# Binder replacements against S100-A8

The target is protein S100-A8.

Target sequence: MLTELEKALNSIIDVYHKYSLIKGNFHAVYRDDLKKLLETECPQYIRKKGADVWFKELDINTDGAVNFQEFLILVIKMGVAAHKKSHEESHKE

Starting minibinder sequence: SSPAEDAKIRFFIRNYENLVRMLRRKIKEYKAAGDSKENRAIIADHREIIKGAKILIRMFKAKLAQ

Predicted structure:
Amino acid sequence: MLTELEKALNSIIDVYHKYSLIKGNFHAVYRDDLKKLLETECPQYIRKKGADVWFKELDINTDGAVNFQEFLILVIKMGVAAHKKSHEESHKE
Amino acid sequence: SSPAEDAKIRFFIRNYENLVRMLRRKIKEYKAAGDSKENRAIIADHREIIKGAKILIRMFKAKLAQ
Repeated sequence: MLTELEKALNSIIDVYHKYSLIKGNFHAVYRDDLKKLLETECPQYIRKKGADVWFKELDINTDGAVNFQEFLILVIKMGVAAHKKSHEESHKE
Repeated sequence: SSPAEDAKIRFFIRNYENLVRMLRRKIKEYKAAGDSKENRAIIADHREIIKGAKILIRMFKAKLAQ
């Protein structure tokens, strides 16, 4: 039986692979693949920055692709943003 | 936690630790490239990512100890 944490970790991995498998390079999400990932998987407060801006930020090694470690940057930034919004919602009442 | 969950947690810890090492290396490179507004902004962004990654590593390590 999978715990909720394991399900969440599997989901993060599965999202990355959904887009890295488009061109057959299991370890790479290219610029146009990242655009699709952002449009499909991410909320508006993430998407509003734009795919080209995100790609430049995530492609730390400047090799033209986002590997899994670089993808985790997006996961960190989404998590921080979601947590901050959760706190703001709690305190507005 | 289960052995399968522990293996997944260790995988994420390893990947976050690798990310931290890469970002620290990039910060050194930007510092060596010279002081500029652009370089200071990039360094600050990398430091914030490192801070977040270290929190997640601590959380995952605590889960392994349970």

Every structure here, and every gain, loss or tie in binding, is a computational estimate rather than a measurement.

## The first helix and the N-terminus

The first mutant carries F11H, which I'd call a heavy loser in predicted binding. In the parent sequence, binder F11 lies against target I13 and F68, whereas the histidine mutant has no reliable placement on the target. Histidine keeps a ring but is smaller and more polar, so it probably covers this hydrophobic patch poorly.

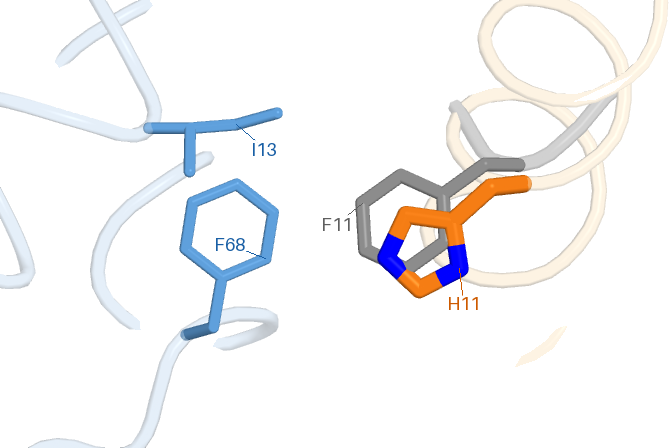
F11H beside target I13 and F68, with the old side chain in gray, the new one in orange and target residues in blue. Each close-up shows one of several predicted models, with close polar atoms joined by dashes; the text counts only contacts that most of the models share.

L19F is worth a look, because it sharply impairs predicted binding. Binder L19 rests on target Q69 and I73, and with phenylalanine no dependable complex emerges. Both side chains are hydrophobic, which points to shape: a rigid ring may not fit where the branched leucine does.

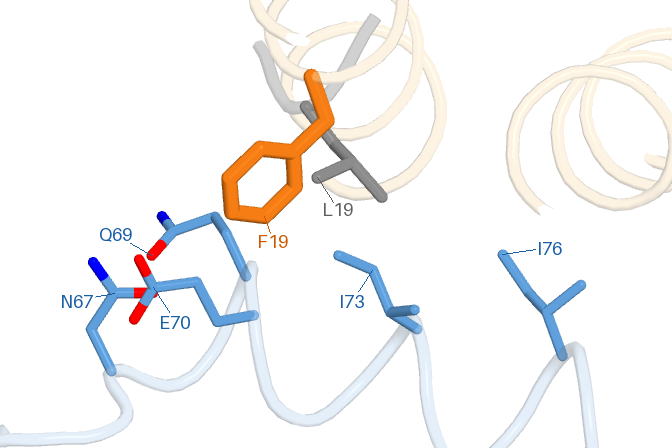
L19F with target N67, Q69, E70, I73 and I76.

Carrying K8R and L19F, the binder is predicted to bind far worse than the parent sequence. Binder K8 leans on target L9 and hydrogen-bonds to target N10, but the mutant's position is too uncertain to tell whether arginine does likewise. L19F alone already gives a large loss, so I learn only that K8R doesn't rescue it.

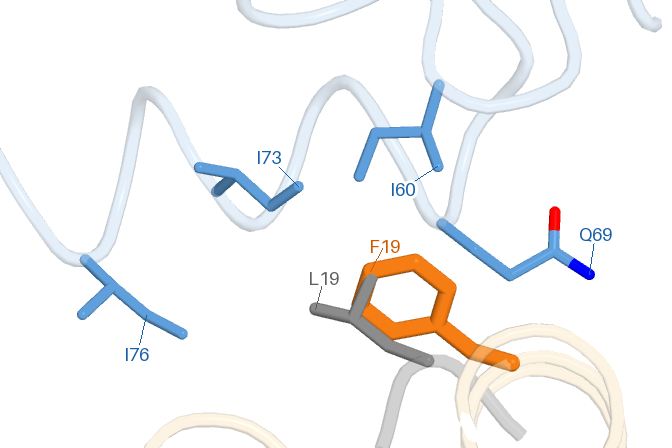
L19F in the double mutant, with target I60, Q69, I73 and I76.

For predicted binding to the target, S2Q with A4I is strongly detrimental. Binder S2, in the N-terminal loop, and A4, early in helix 1, only graze target E6, yet the mutant has no well-defined binding mode. Such marginal contacts don't explain the loss.

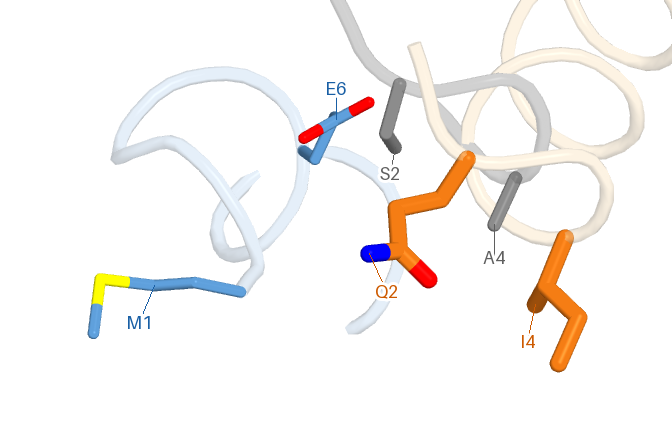
S2Q and A4I near target M1 and E6.

I'd call E5L a winner in predicted binding. Binder E5 hydrogen-bonds to target T3 and lies against target T3 and E6. Leucine gives up T3, keeps E6 and gains target L5, while binder F60 on helix 2 loses its own contact with that target leucine. A hydrophobic partner for target L5, along with the removal of an acid beside target E6, plausibly outweighs the lost hydrogen bond. E5L enters the parent sequence.

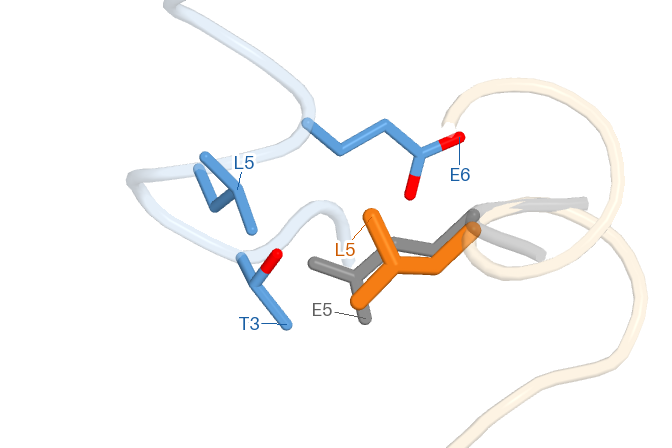
E5L with target T3, L5 and E6.

## Contacts along both helices

The pair N18I and L56F is worth a look, because it improves predicted binding. On binder helix 1, N18 hardly reaches target Q69, while isoleucine settles against it. On helix 2, binder L56 only skims target I76, while phenylalanine makes full contact. Both replacements seem to fill loose spots with nonpolar surface, and neither can take the credit alone. Both are carried forward.

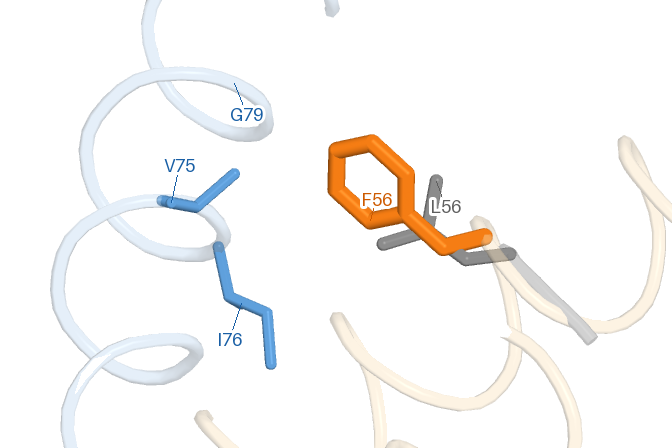
L56F with target V75, I76 and G79.

Carrying L5V and K63A, the binder is expected to bind worse than the parent sequence. Valine at binder position 5 keeps target E6 but no longer reaches target L5. Binder K63, late in helix 2, also rests on target L5, which alanine merely brushes. Shortening both side chains likely leaves that target leucine less covered, though their shares can't be separated. The parent keeps L5 and K63.

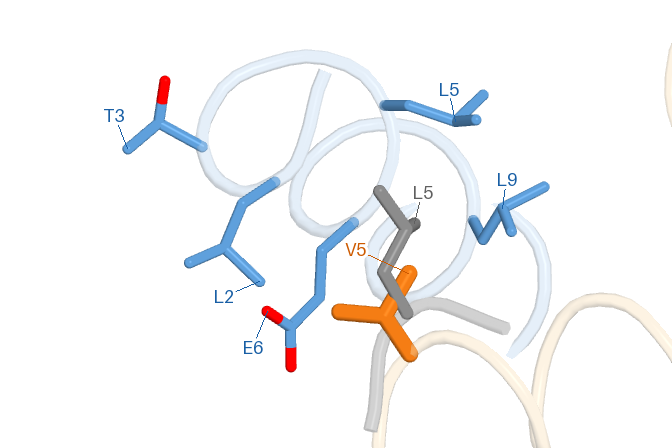
Binder L5V with target L2, T3, L5, E6 and L9.

For modelled binding, L5K with F56Y is highly detrimental. In the parent, binder L5 meets target L5 and E6, and binder F56 meets target I76. The mutant cannot be placed with any certainty. Lysine could in principle pair with target E6, but both replacements bring polar groups to hydrophobic contacts, and either might be responsible.

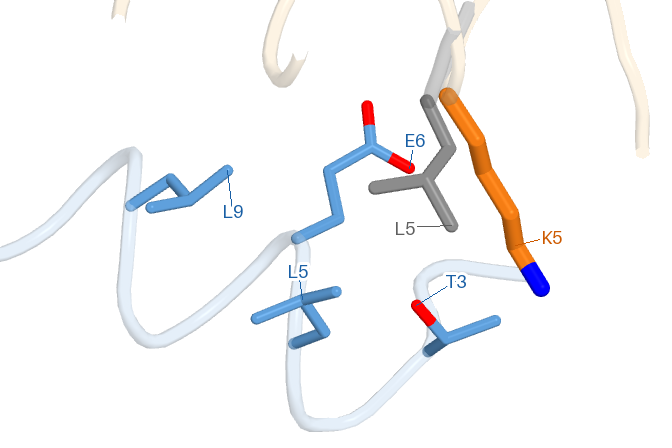
Binder L5K, laid onto the earlier design's pose, with target T3, L5, E6 and L9.

## The middle of the interface and its flanks

I'd call Y16M with L23W a loser in predicted binding, by a wide margin. Binder Y16 covers target L72 and I76, and binder L23 touches I60 in a target loop. No trustworthy arrangement is found for the mutant. Tryptophan may be too bulky beside the loop, or flexible methionine may be a poor substitute at position 16.

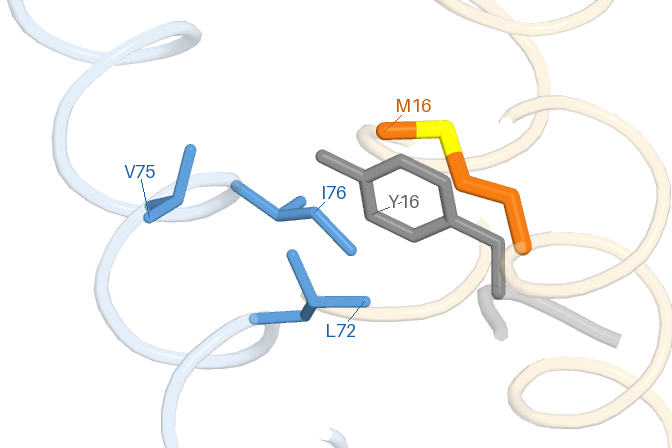
Y16M with target L72, V75 and I76.

K8L with L23Y deserves a look, because it greatly weakens computed binding. Leucine cannot make binder K8's hydrogen bond to target N10, and tyrosine puts a large ring where binder L23 meets target I60. The mutant's placement is unresolved, so both explanations are inferences. Both mutants with an aromatic at position 23 fare badly, but each carries another replacement.

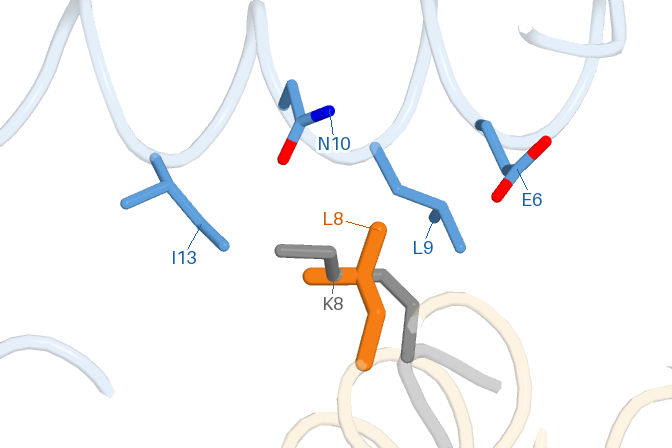
K8L with target E6, L9, N10 and I13.

Carrying F12D, the binder is predicted to bind much more weakly than the parent sequence. Binder F12 nestles among target L9, I12, I13, F68 and L72, and with aspartate no convincing complex forms. This replacement stands alone, so the loss belongs to position 12. The likely cause is removing a large ring and offering a charge to a hydrophobic pocket.

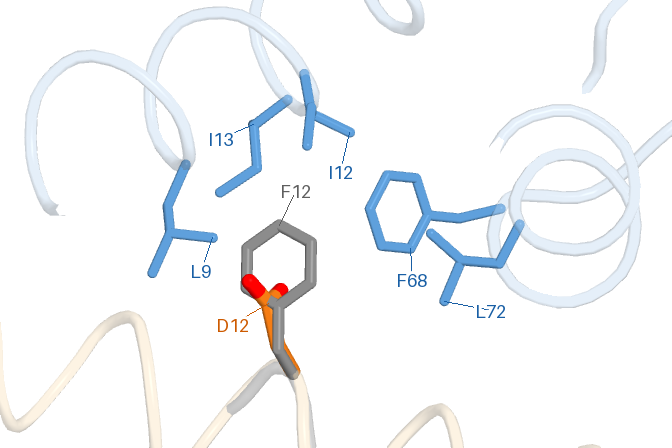
F12D, laid onto the earlier design's pose, with target L9, I12, I13, F68 and L72.

For predicted binding, N15F with M22Y is severely detrimental. Binder N15 fits against target F68 and Q69 and hydrogen-bonds to the latter, while binder M22 lies along target I60 and E70. The mutant has no settled position. Phenylalanine cannot supply that hydrogen bond, and either new ring could crowd the interface.

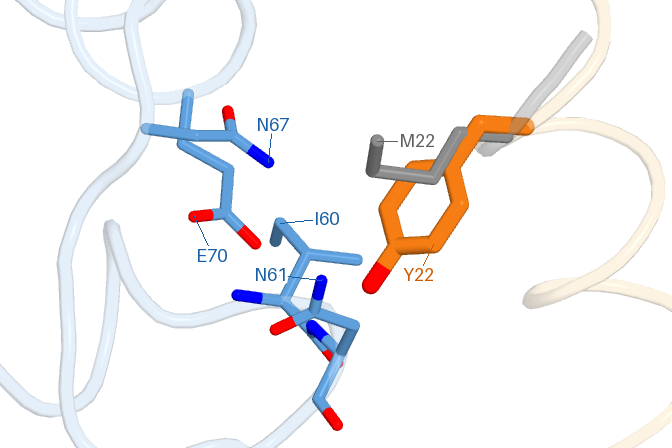
M22Y, laid onto the earlier design's pose, with target I60, N61, N67 and E70.

## The second helix and its partners

I'd call I9G with D45E a big loser in computed binding. Binder I9 lightly touches target L5 and L9, and glycine makes no consistent contact. On helix 2, binder E45 preserves D45's salt bridge to target K77 but sits near the like charge of target E57. Repulsion may contribute, although D45 is also near E57 in the starting design. Glycine may also destabilize helix 1, a cost these contacts wouldn't show.

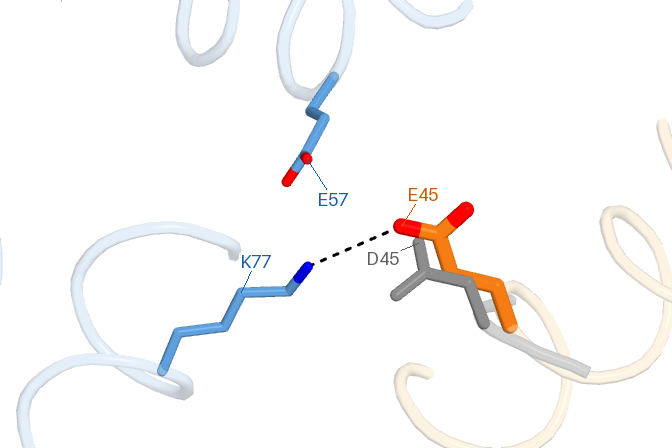
D45E with target E57 and K77.

K63H is worth a look, because it leaves predicted binding about where it is. Histidine rests on target L5 just as binder K63 does, suggesting that this contact doesn't specifically need lysine. The parent sequence keeps K63.

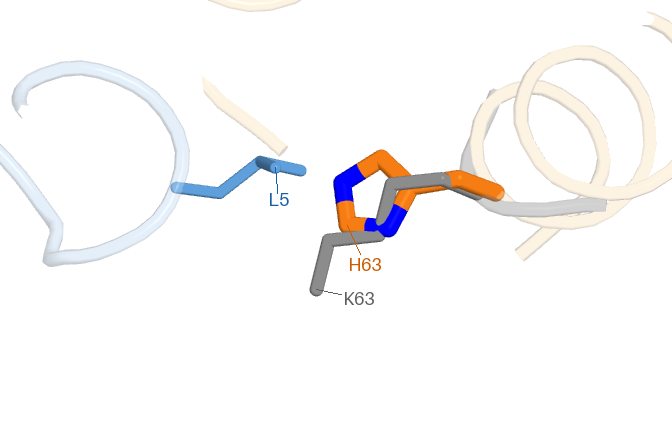
K63H beside target L5.

Carrying N15P and D45K, the binder is modelled as binding far worse than the parent sequence. Its docking is too uncertain to read new contacts. Proline removes the amide with which binder N15 bonds to target Q69, and it tends to break helices. Lysine at binder position 45 would turn the salt bridge with target K77 into a meeting of like charges. Either could account for the loss.

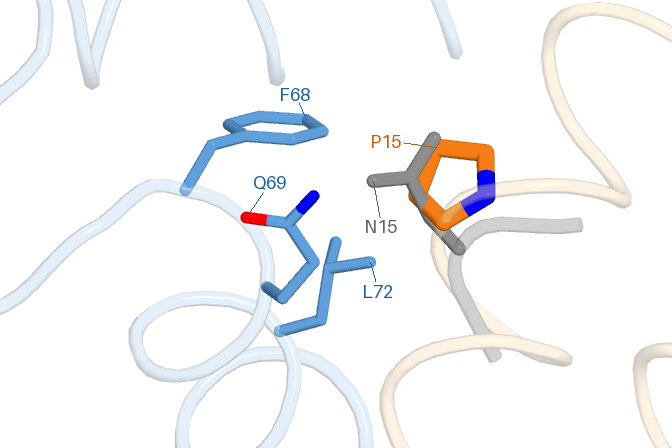
N15P with target F68, Q69 and L72.

## The hydrophobic surface around target L72

For expected binding, F12Y with F56L is strongly detrimental. The parent sets binder F12 in its hydrophobic pocket and binder F56 on target I76, while the mutant lacks a credible bound position. Earlier designs dock with L56, so I suspect the cost of burying tyrosine's hydroxyl, though this pair doesn't isolate it.

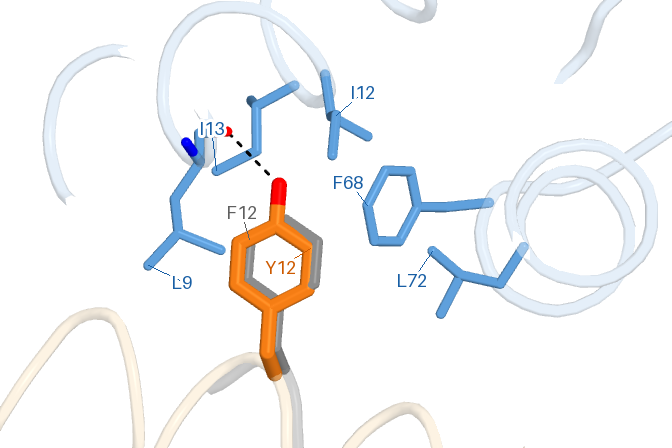
F12Y with target L9, I12, I13, F68 and L72.

I'd call Y16L with I49T a winner in predicted binding. Binder L16 retains tyrosine's contacts with target L72 and I76. Binder I49 touches target I73 and K77, and threonine keeps only I73. Nearby, binder L19 gains target L72, so the smaller side chains may let helix 1 seat more closely. The credit belongs to the pair, and both enter the parent sequence.

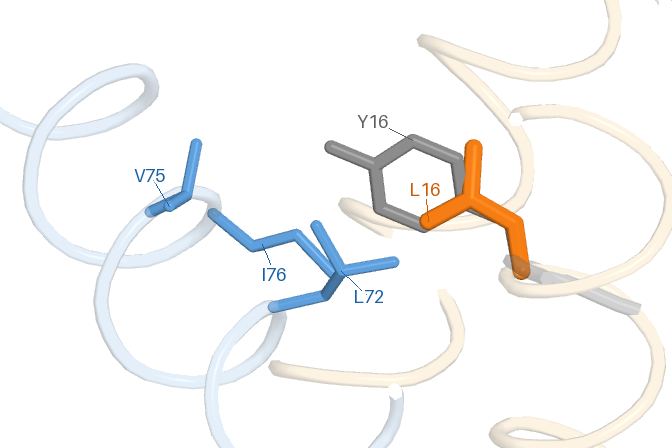
Y16L with target L72, V75 and I76.

F11L with F12R merits a look, because it drastically lowers predicted binding. The parent's adjacent rings share target I13 and F68, with binder F12 also reaching target L9, I12 and L72. Without them, no clear binding mode remains. Arginine in that nonpolar pocket is the likelier problem, in keeping with F12D, but the smaller leucine at position 11 may add to it. Neither is kept.

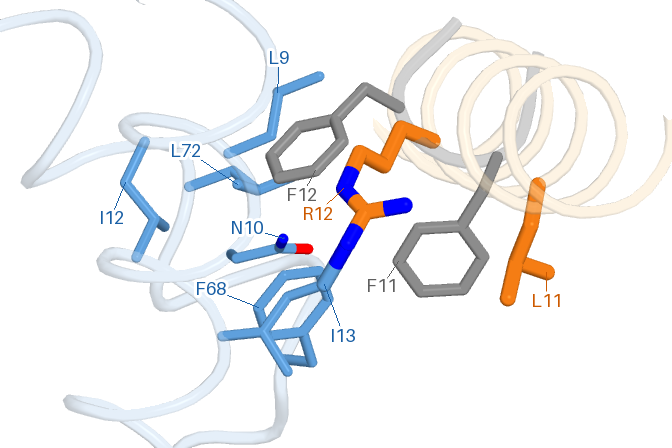
F12R and F11L with target L9, N10, I12, I13, F68 and L72.

## The whole interface

The best design carries E5L, Y16L, N18I, I49T and L56F. It is predicted to bind far better than the starting sequence, with a well-defined modelled interface.

Final sequence: SSPALDAKIRFFIRNLEILVRMLRRKIKEYKAAGDSKENRAIIADHRETIKGAKIFIRMFKAKLAQ

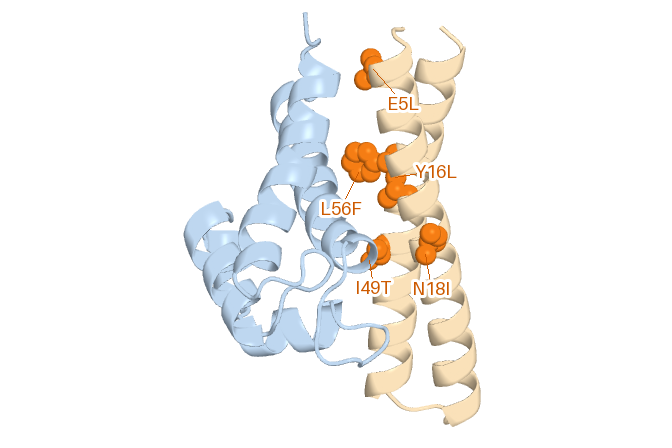
The final complex, with the target in pale blue, the binder in pale orange and side chains that differ from the start as orange spheres.

The predictions favor a closely fitted hydrophobic face on binder helix 1. Its center is F12, among target L9, I12, I13, F68 and L72, with binder F11 alongside. Leucine suits binder position 19, against target Q69, L72 and I73, and position 5, where it reaches target L5. Two further combinations are favored as pairs: binder I18 and F56, which cover target Q69, I76 and G79 in the final design, and the compact binder L16 and T49, over target L72, I73 and I76.

Around that face, the favored design keeps hydrogen bonds from binder K8 to target N10 and from binder N15 to target Q69. Binder D45 holds a salt bridge to target K77, despite nearby target E57, and binder M22, L23 and K26 cover target I60. None of these residues is tested alone. Binder position 63 accepts lysine or histidine against target L5.

The predictions most directly disfavor aspartate at binder position 12, histidine at 11 and phenylalanine at 19. Less certainly, because the evidence comes from paired replacements, they argue against other polar groups at 12, bulky rings at 15, 22 and 23, shortening both 5 and 63, and glycine or proline within helix 1.